# Reshaping a minibinder against a Bacteroidota N-acetyltransferase

The target is an N-acetyltransferase from Bacteroidota.

Target sequence: MIELKPFTESDFETFKSWIHSEEELFQFAGPLIPYPVTNESLMKYIQMTDRKPMKVVLNSTNETIGHCELNFMNGQNRLSRILIGSEELRGKGIGEQIVRKMLDLLFSDSKVKAADLNVFSWNKAAIKCYEKVGFRIIHEHTDQMNVNGKDWTRLNMLLERHDYDKLEG

Starting minibinder: MPDDYDPEEARQMIRTFRGMLLFFEAGGDAPAPLFDPEDIDRFLRELFDLVDALLGDPEFMALAREGLDEEEFDALMRQFRRSRQ

Predicted complex (target, then binder):
């Protein structure tokens, strides 16, 4: 249903069209991309050598509908910054398809033995989605953070190649 | 912390922090995974080092007030003071 392609300068206007506030940007990018979004900040982002930003294309319309990123910092194979840009497309299983396509890209390199991601413990829908795909929580990598006077638990989840191969089967 | 901070960078960090607070105040109910939470720890350390050095400084306070009404600014200042604990 979808295809992943490189995120490039030609995608900047579409990306900016999804972002209308500090909150929306933070929800999508965390602190990586400053608000307001500029072509300069996006050029800086796509020039980073330890991550691979991608756009999500809907095959039926050839329309760009989202974003995702593979993060290789510190030798990791990490899934991050997954966004569905249109609210009407959310909740239709597209997020799971994005995750599965990202894993296909990662594991196409035979040197990749595992993929991981981080997720807040309160995000039960995302955790359930990742578990369905085959990720498992690594309890030893759990961390706490305090935001706005409240403790938030950050979970790390892992998918090993042999489990990925079994699911693709 | 820096005696010679970049005002534009400080403005951007303040705006990012505001976005973070709004996201978490809404309960953080996101239907899909969006960002890497690990980046937040580094950002908060950098921001609060800046706040610790500059809270009360007229130039910094003017940056923090930009685009906020009085109630919003008071709320932001409460978060900055709480974070200094």
């Amino acid at each position: 249903m979808i295809e992943l392609k490189p995120f490039t300068e030609s995608d900047f206007e579409t990306f900016k069209s999804w972002i209308h506030s500090e909150e929306e940007l933070f929800q999508f990018a965390g602190p990586l991309i400053p608000y307001p979004v500029t072509n300069e900040s996006l050029m800086k982002y796509i020039q980073m050598t330890d991550r691979k930003p991608m756009k999500v294309v809907l095959n039926s319309t050839n329309e760009t509908i989202g974003h995702c990123e593979l993060n290789f910092m510190n030798g990791q194979n990490r899934l991050s910054r997954i966004l569905i840009g249109s609210e009407e497309l959310r909740g239709k299983g597209i997020g799971e398809q994005i995750v599965r396509k990202m894993l296909d890209l990662l594991f196409s390199d035979s040197k990749v033995k595992a993929a991981d991601l981080n997720v807040f413990s309160w995000n039960k829908a995302a955790i359930k989605c990742y578990e369905k795909v085959g990720f498992r929580i690594i309890h030893e990598h759990t961390d706490q953070m305090n935001v706005n006077g409240k403790d938030w638990t950050r979970l790390n989840m892992l998918l090993e190649r042999h489990d990925y191969d079994k699911l693709e089967g | 912390m820096p005696d010679d901070y970049d005002p534009e960078e400080a403005r951007q960090m303040i705006r990012t922090f505001r976005g973070m607070l709004l996201f978490f105040e809404a309960g953080g109910d996101a239907p899909a995974p969006l960002f890497d939470p690990e980046d937040i720890d580094r950002f908060l350390r950098e921001l609060f080092d800046l706040v610790d050095a500059l809270l009360g400084d007229p130039e910094f306070m003017a940056l923090a007030r930009e685009g906020l009404d009085e109630e919003e600014f008071d709320a932001l200042m409460r978060q900055f003071r709480r974070s200094r604990q």

All structures and effects on binding described here are computed predictions, not measurements.

## The binder's loop and helix 2

The first mutant, A30L with D39E and Q79M, is predicted to impair binding severely. In the starting design, our baseline, the backbone of loop residue Ala30 hydrogen-bonds to target Asn123, Asp39 on helix 2 pairs with target Arg81, and Gln79 on helix 4 hydrogen-bonds to target Asn148. The mutant cannot be placed reliably, so the cause is unclear.

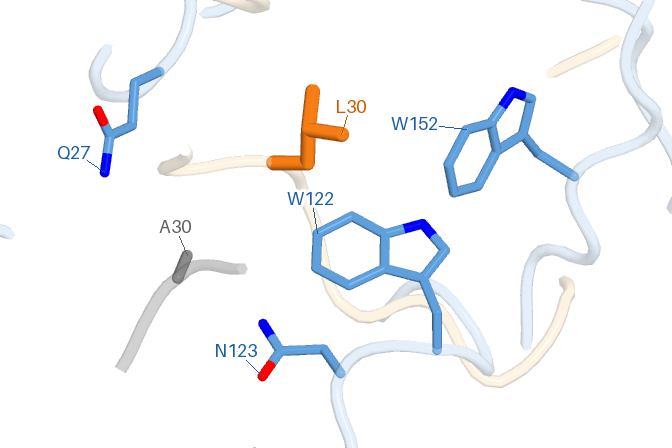
A30L overlaid on the baseline pose near target Gln27, Trp122 and Asn123, with the old side chain gray, the new one orange and target residues blue. Only one of the repeated predictions is pictured each time, with dashes for its possible hydrogen bonds; some don't hold up in repeat predictions, and the text doesn't count them.

Combining R15Y, I40W, D41M and R82Y is predicted to diminish binding. The binder sheds a possible repulsion between its Asp41 and target Asp143, but also the charge that pairs its Arg15 with target Glu22. Tryptophan may be too bulky where Ile40 rests against target Phe26 and Met145.

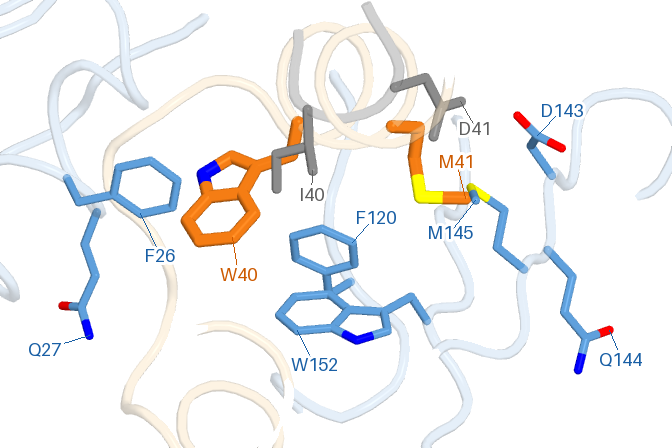
I40W and D41M beside target Phe26, Asp143 and Met145.

R18Y, A30R and I40A together are predicted to diminish binding sharply. No dependable pose emerges, but tyrosine cannot keep Arg18's salt bridge to target Glu22, and alanine would fill little of Ile40's hydrophobic site.

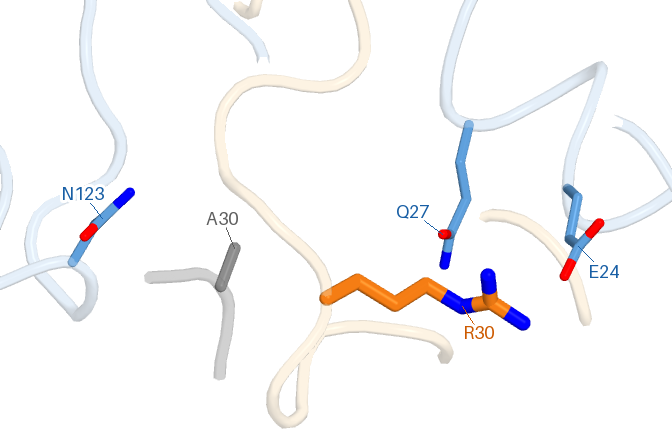
A30R near target Glu24, Gln27 and Asn123.

The pair G27R and I40Q is predicted to impair binding. Gly27 only grazes target Trp122 and Trp152, and arginine might crowd this stretch of the binder's loop. Glutamine, meanwhile, would bring a polar amide to the target's greasy Phe26 and Met145.

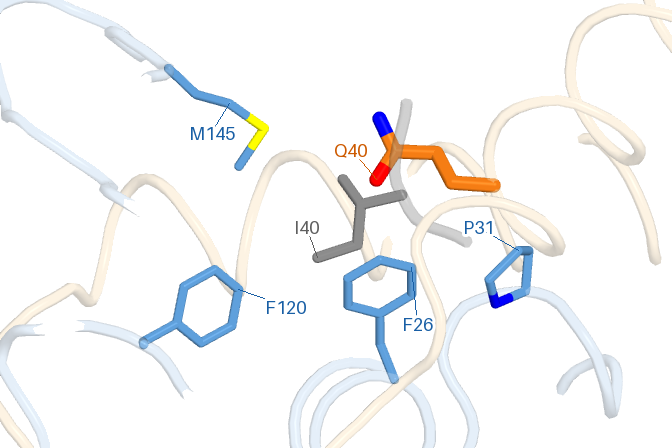
I40Q among target Phe26, Pro31, Phe120 and Met145.

Swapping neighboring acids, E38D and D39E, is predicted to improve binding. The shorter Asp38 keeps the salt bridge to target Arg78, adds one to Arg154 and hydrogen-bonds to target Asn118. The longer Glu39 retains target Pro31 and Arg81 and also reaches Arg51, despite approaching the target's like-charged Glu69. Charge is unchanged, so a better match of side-chain length probably explains the gain. This becomes the baseline.

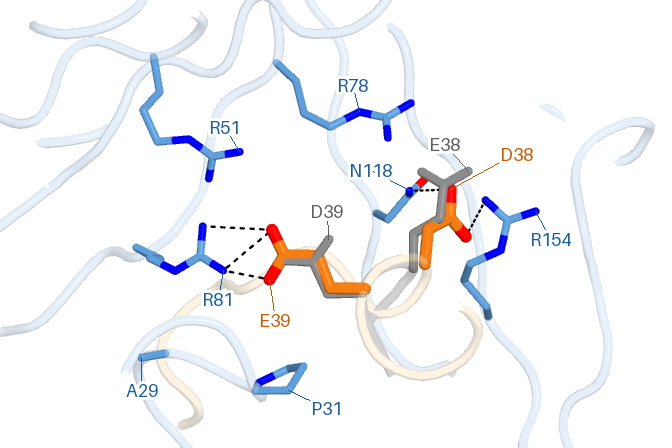
E38D and D39E with target Arg51, Arg78, Arg81, Asn118 and Arg154.

## Helix 1 and the aromatic contacts

A mutant carrying G19E, F23D and R82Q is predicted to impair binding greatly. Phe23 on helix 1 normally lies against target Phe26, Gln27 and Phe120, a poor setting for a small charged aspartate. Glutamate at position 19 may also be repelled by target Glu22 and Glu23.

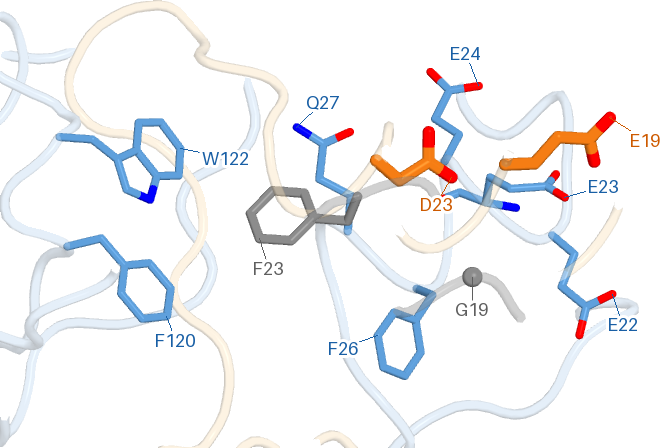
G19E and F23D near target Glu22, Glu23, Phe26 and Phe120.

R15E, L21F and E25S are predicted to diminish binding steeply. The charge reversal would turn Arg15's attraction to target Glu22 into repulsion. The other substitutions both border target Asn148, and without a trustworthy pose their share is unknown.

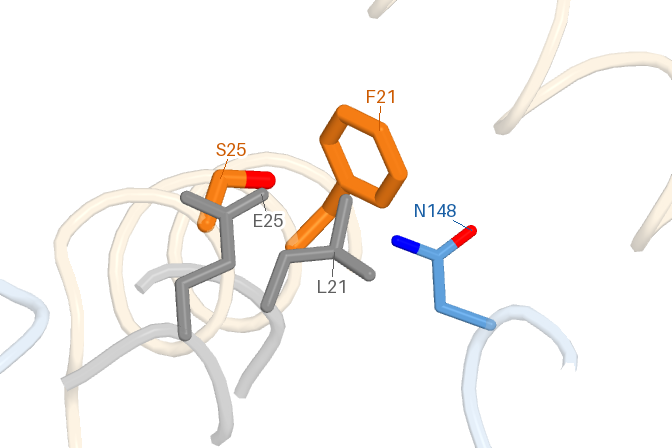
L21F and E25S overlaid on the baseline pose beside target Asn148.

Introducing R18K, M20Q and G27N is predicted to impair binding heavily. Lysine keeps Arg18's charge but may meet target Glu22 less well. Glutamine makes Met20's contact with target Phe26 and Val147 more polar, and asparagine limits the backbone freedom of binder Gly27. Any of these could matter.

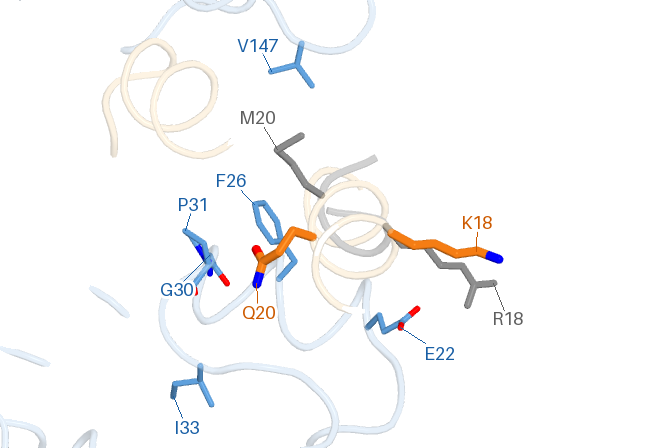
R18K and M20Q overlaid on the baseline pose near target Glu22, Phe26 and Val147.

Together, L22Y, A32V and F43V are predicted to diminish binding greatly. In the baseline, Leu22 touches target Glu23, Ala32 meets target Asn123, and Phe43 covers target Pro31. Aromatic rings pack well on proline, so losing that ring is one plausible cost.

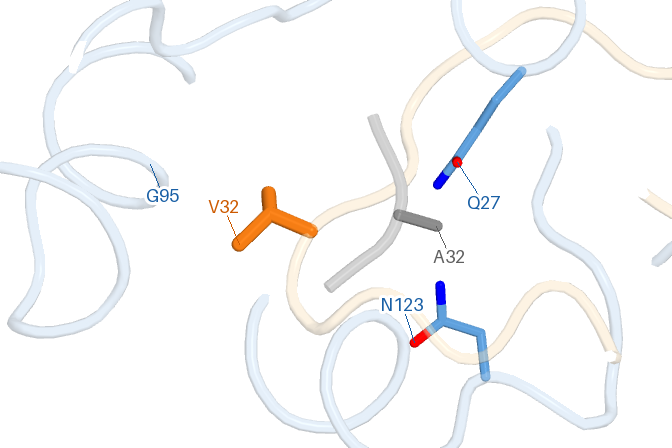
A32V with target Gln27, Gly95 and Asn123.

F24Y with F43W is predicted to impair binding severely, although both positions stay aromatic. Phe24 nestles among target Phe120, Val147 and Trp152, where a hydroxyl may be hard to bury, and tryptophan may be too large beside target Pro31. The mutant's own placement is uncertain.

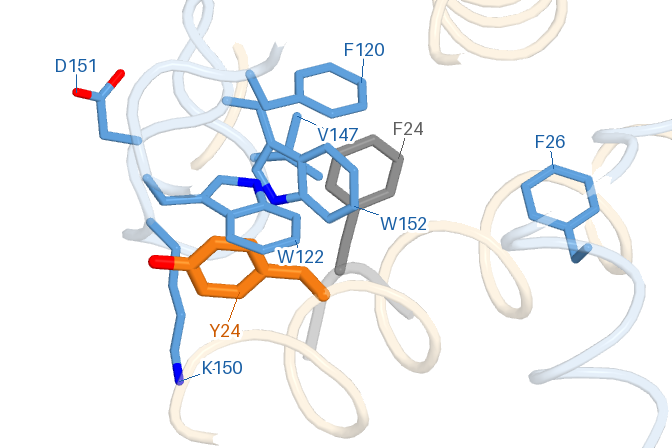
F24Y among target Phe120, Val147 and Trp152.

The substitutions F35L and I40M are predicted to diminish binding. In the binder's loop, Phe35 spans target Phe26 through Gly30 as well as Phe120, whereas leucine keeps only Phe26 and Phe120. Met40 stays on target Phe26 but trades Phe120 and Met145 for Pro31. The thinner packing suggests that shape matters here as well as hydrophobicity.

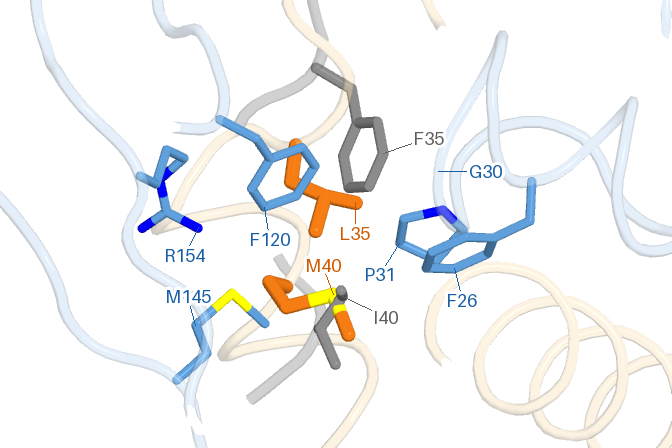
F35L and I40M near target Phe26, Pro31 and Phe120, with the old binder overlaid on the new pose.

## Around target Arg81, Ile82 and Gln27

D36Q plus E39I is predicted to impair binding drastically. Loop residue Asp36 pairs with target Arg78 and hydrogen-bonds to Asn118, while binder Glu39 pairs with target Arg51 and Arg81. Neutral replacements cannot form those salt bridges, which likely explains the loss.

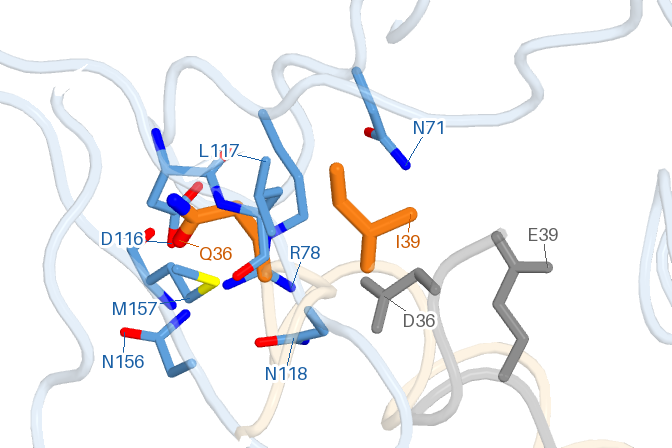
D36Q and E39I overlaid on the baseline pose, with target Asn71, Arg78 and Asn118.

Pairing L34I with E39D is predicted to diminish binding sharply. Leu34 makes backbone hydrogen bonds with target Arg81 and Ile82, which isoleucine's branch near the main chain could disturb. Returning to aspartate at position 39 may also put target Arg51 out of reach.

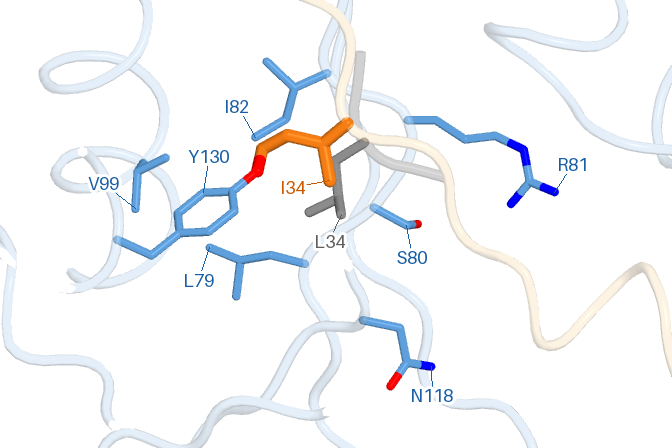
L34I near target Arg81, Ile82 and Tyr130.

G19A, G28P and L34K are predicted to impair binding greatly. Both binder glycines make only glancing contact, though their small size or flexibility may matter. Lysine would put a charge near the target's hydrophobic Ile82 and positive Arg81, but there is no reliable pose to confirm a conflict.

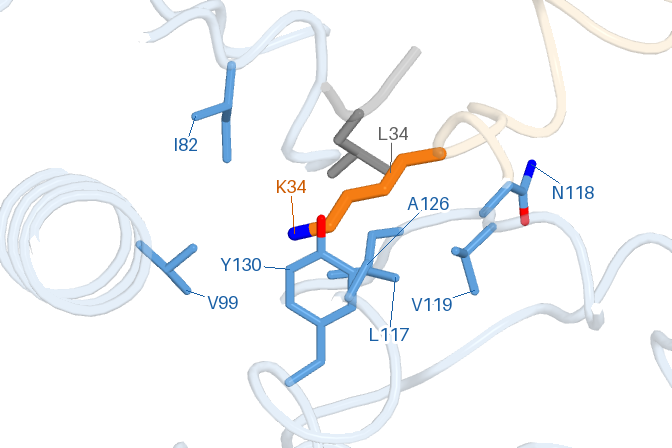
L34K overlaid on the baseline pose near target Ile82, Val99 and Tyr130.

The combination T16S, P33G and R82E is predicted to diminish binding. On helix 1, serine loosens Thr16's packing against target Phe26 and Pro31. Binder positions 33 and 82 have little contact before or after, so that packing is the most visible loss, though not necessarily the cause.

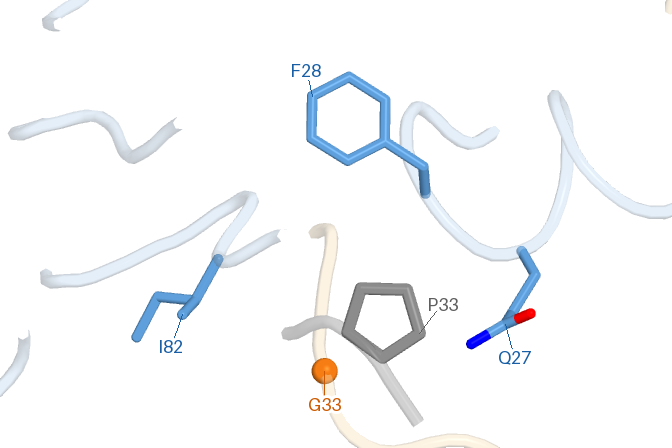
P33G beside target Gln27, Phe28 and Ile82.

R15A, A30L and L34H are predicted to boost binding. His34 keeps the backbone bonds to target Arg81 and Ile82, adds one to Gln27, and settles against target Phe28, Arg81, Ile82 and Leu83. Its ring also hydrogen-bonds to the Ile82 backbone, which leucine's side chain cannot do. These gains may outweigh losing Arg15's salt bridge to target Glu22, while Leu30 merely brushes the target. All three substitutions join the baseline.

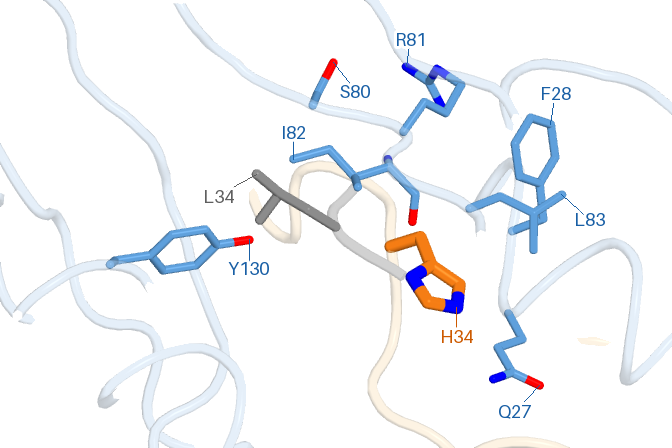
L34H among target Gln27, Phe28, Arg81, Ile82 and Leu83.

Adding T16S, A32G, P33G and F80W is predicted to improve binding further. Ser16 hydrogen-bonds to the backbone of target Pro31. Binder positions 32 and 33 give up side-chain packing, but Gly33 now joins Gly32 in bonding to target Gln27 through its backbone, perhaps helped by a suppler loop. Trp80 on helix 4 makes no lasting contact. T16S and P33G appeared earlier in a losing mutant, so their effect may depend on the surrounding sequence. All four are carried forward.

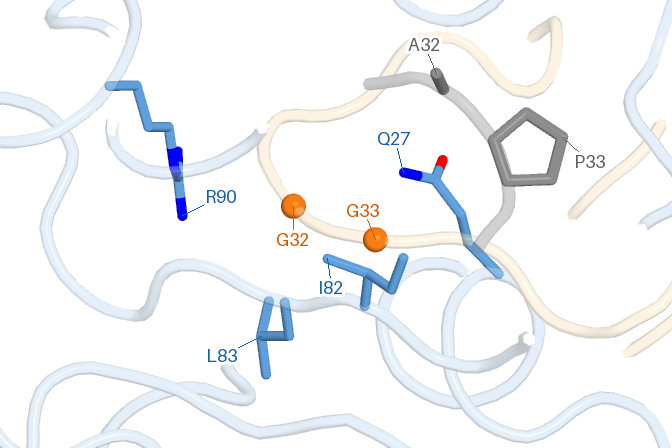
A32G and P33G near target Gln27 and Ile82, with the old binder overlaid on the new pose.

D29S with G32L is predicted to impair binding severely. Serine loses most of Asp29's contact with target Trp122. Leu32 finds packing on target Gly95, Ala126, Cys129 and Tyr130 but forfeits the backbone bond to Gln27, and binder Gly27 loses its bond to target Lys150. The new hydrophobic contact apparently cannot pay for rearranging the loop.

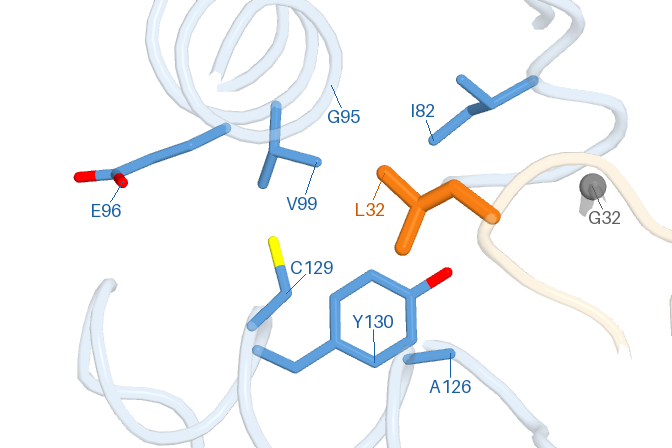
G32L near target Gly95, Ala126, Cys129 and Tyr130, with the old binder overlaid on the new pose.

## The whole interface

The best design carries R15A, T16S, A30L, A32G, P33G, L34H, E38D, D39E and F80W. Together they are predicted to improve binding greatly over the start, with a confidently modelled interface.

Final sequence: MPDDYDPEEARQMIASFRGMLLFFEAGGDLPGGHFDPDEIDRFLRELFDLVDALLGDPEFMALAREGLDEEEFDALMRQWRRSRQ

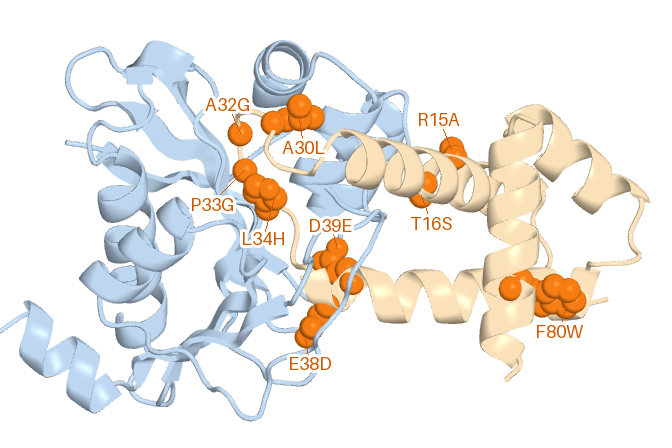
The final complex, with the target pale blue, the binder pale orange and side chains that differ from the start as orange spheres.

Every mutant combines substitutions, so lessons about single positions remain inferences. The predictions favor an acidic cluster of binder Asp36, Asp38 and Glu39 facing target Arg78, Arg81 and Asn118, with side-chain length mattering alongside charge. They also favor keeping phenylalanine at binder positions 23, 24, 35 and 43 to cover the target's Phe26, Pro31, Phe120 and Trp152, with binder Met20 and Ile40 left in place.

In the loop, the preferred arrangement is glycine at 32 and 33 and histidine at 34, offering backbone hydrogen bonds to target Gln27 and Arg81. On helix 1, Ser16 suits target Pro31 and Arg18 pairs with target Glu22, while the binder's Arg15 can be spared.

The predictions argue against neutralizing the acidic cluster, placing acids opposite target Glu22 and Glu23, resizing the hydrophobic side chains or making them polar, and adding bulk at binder position 32.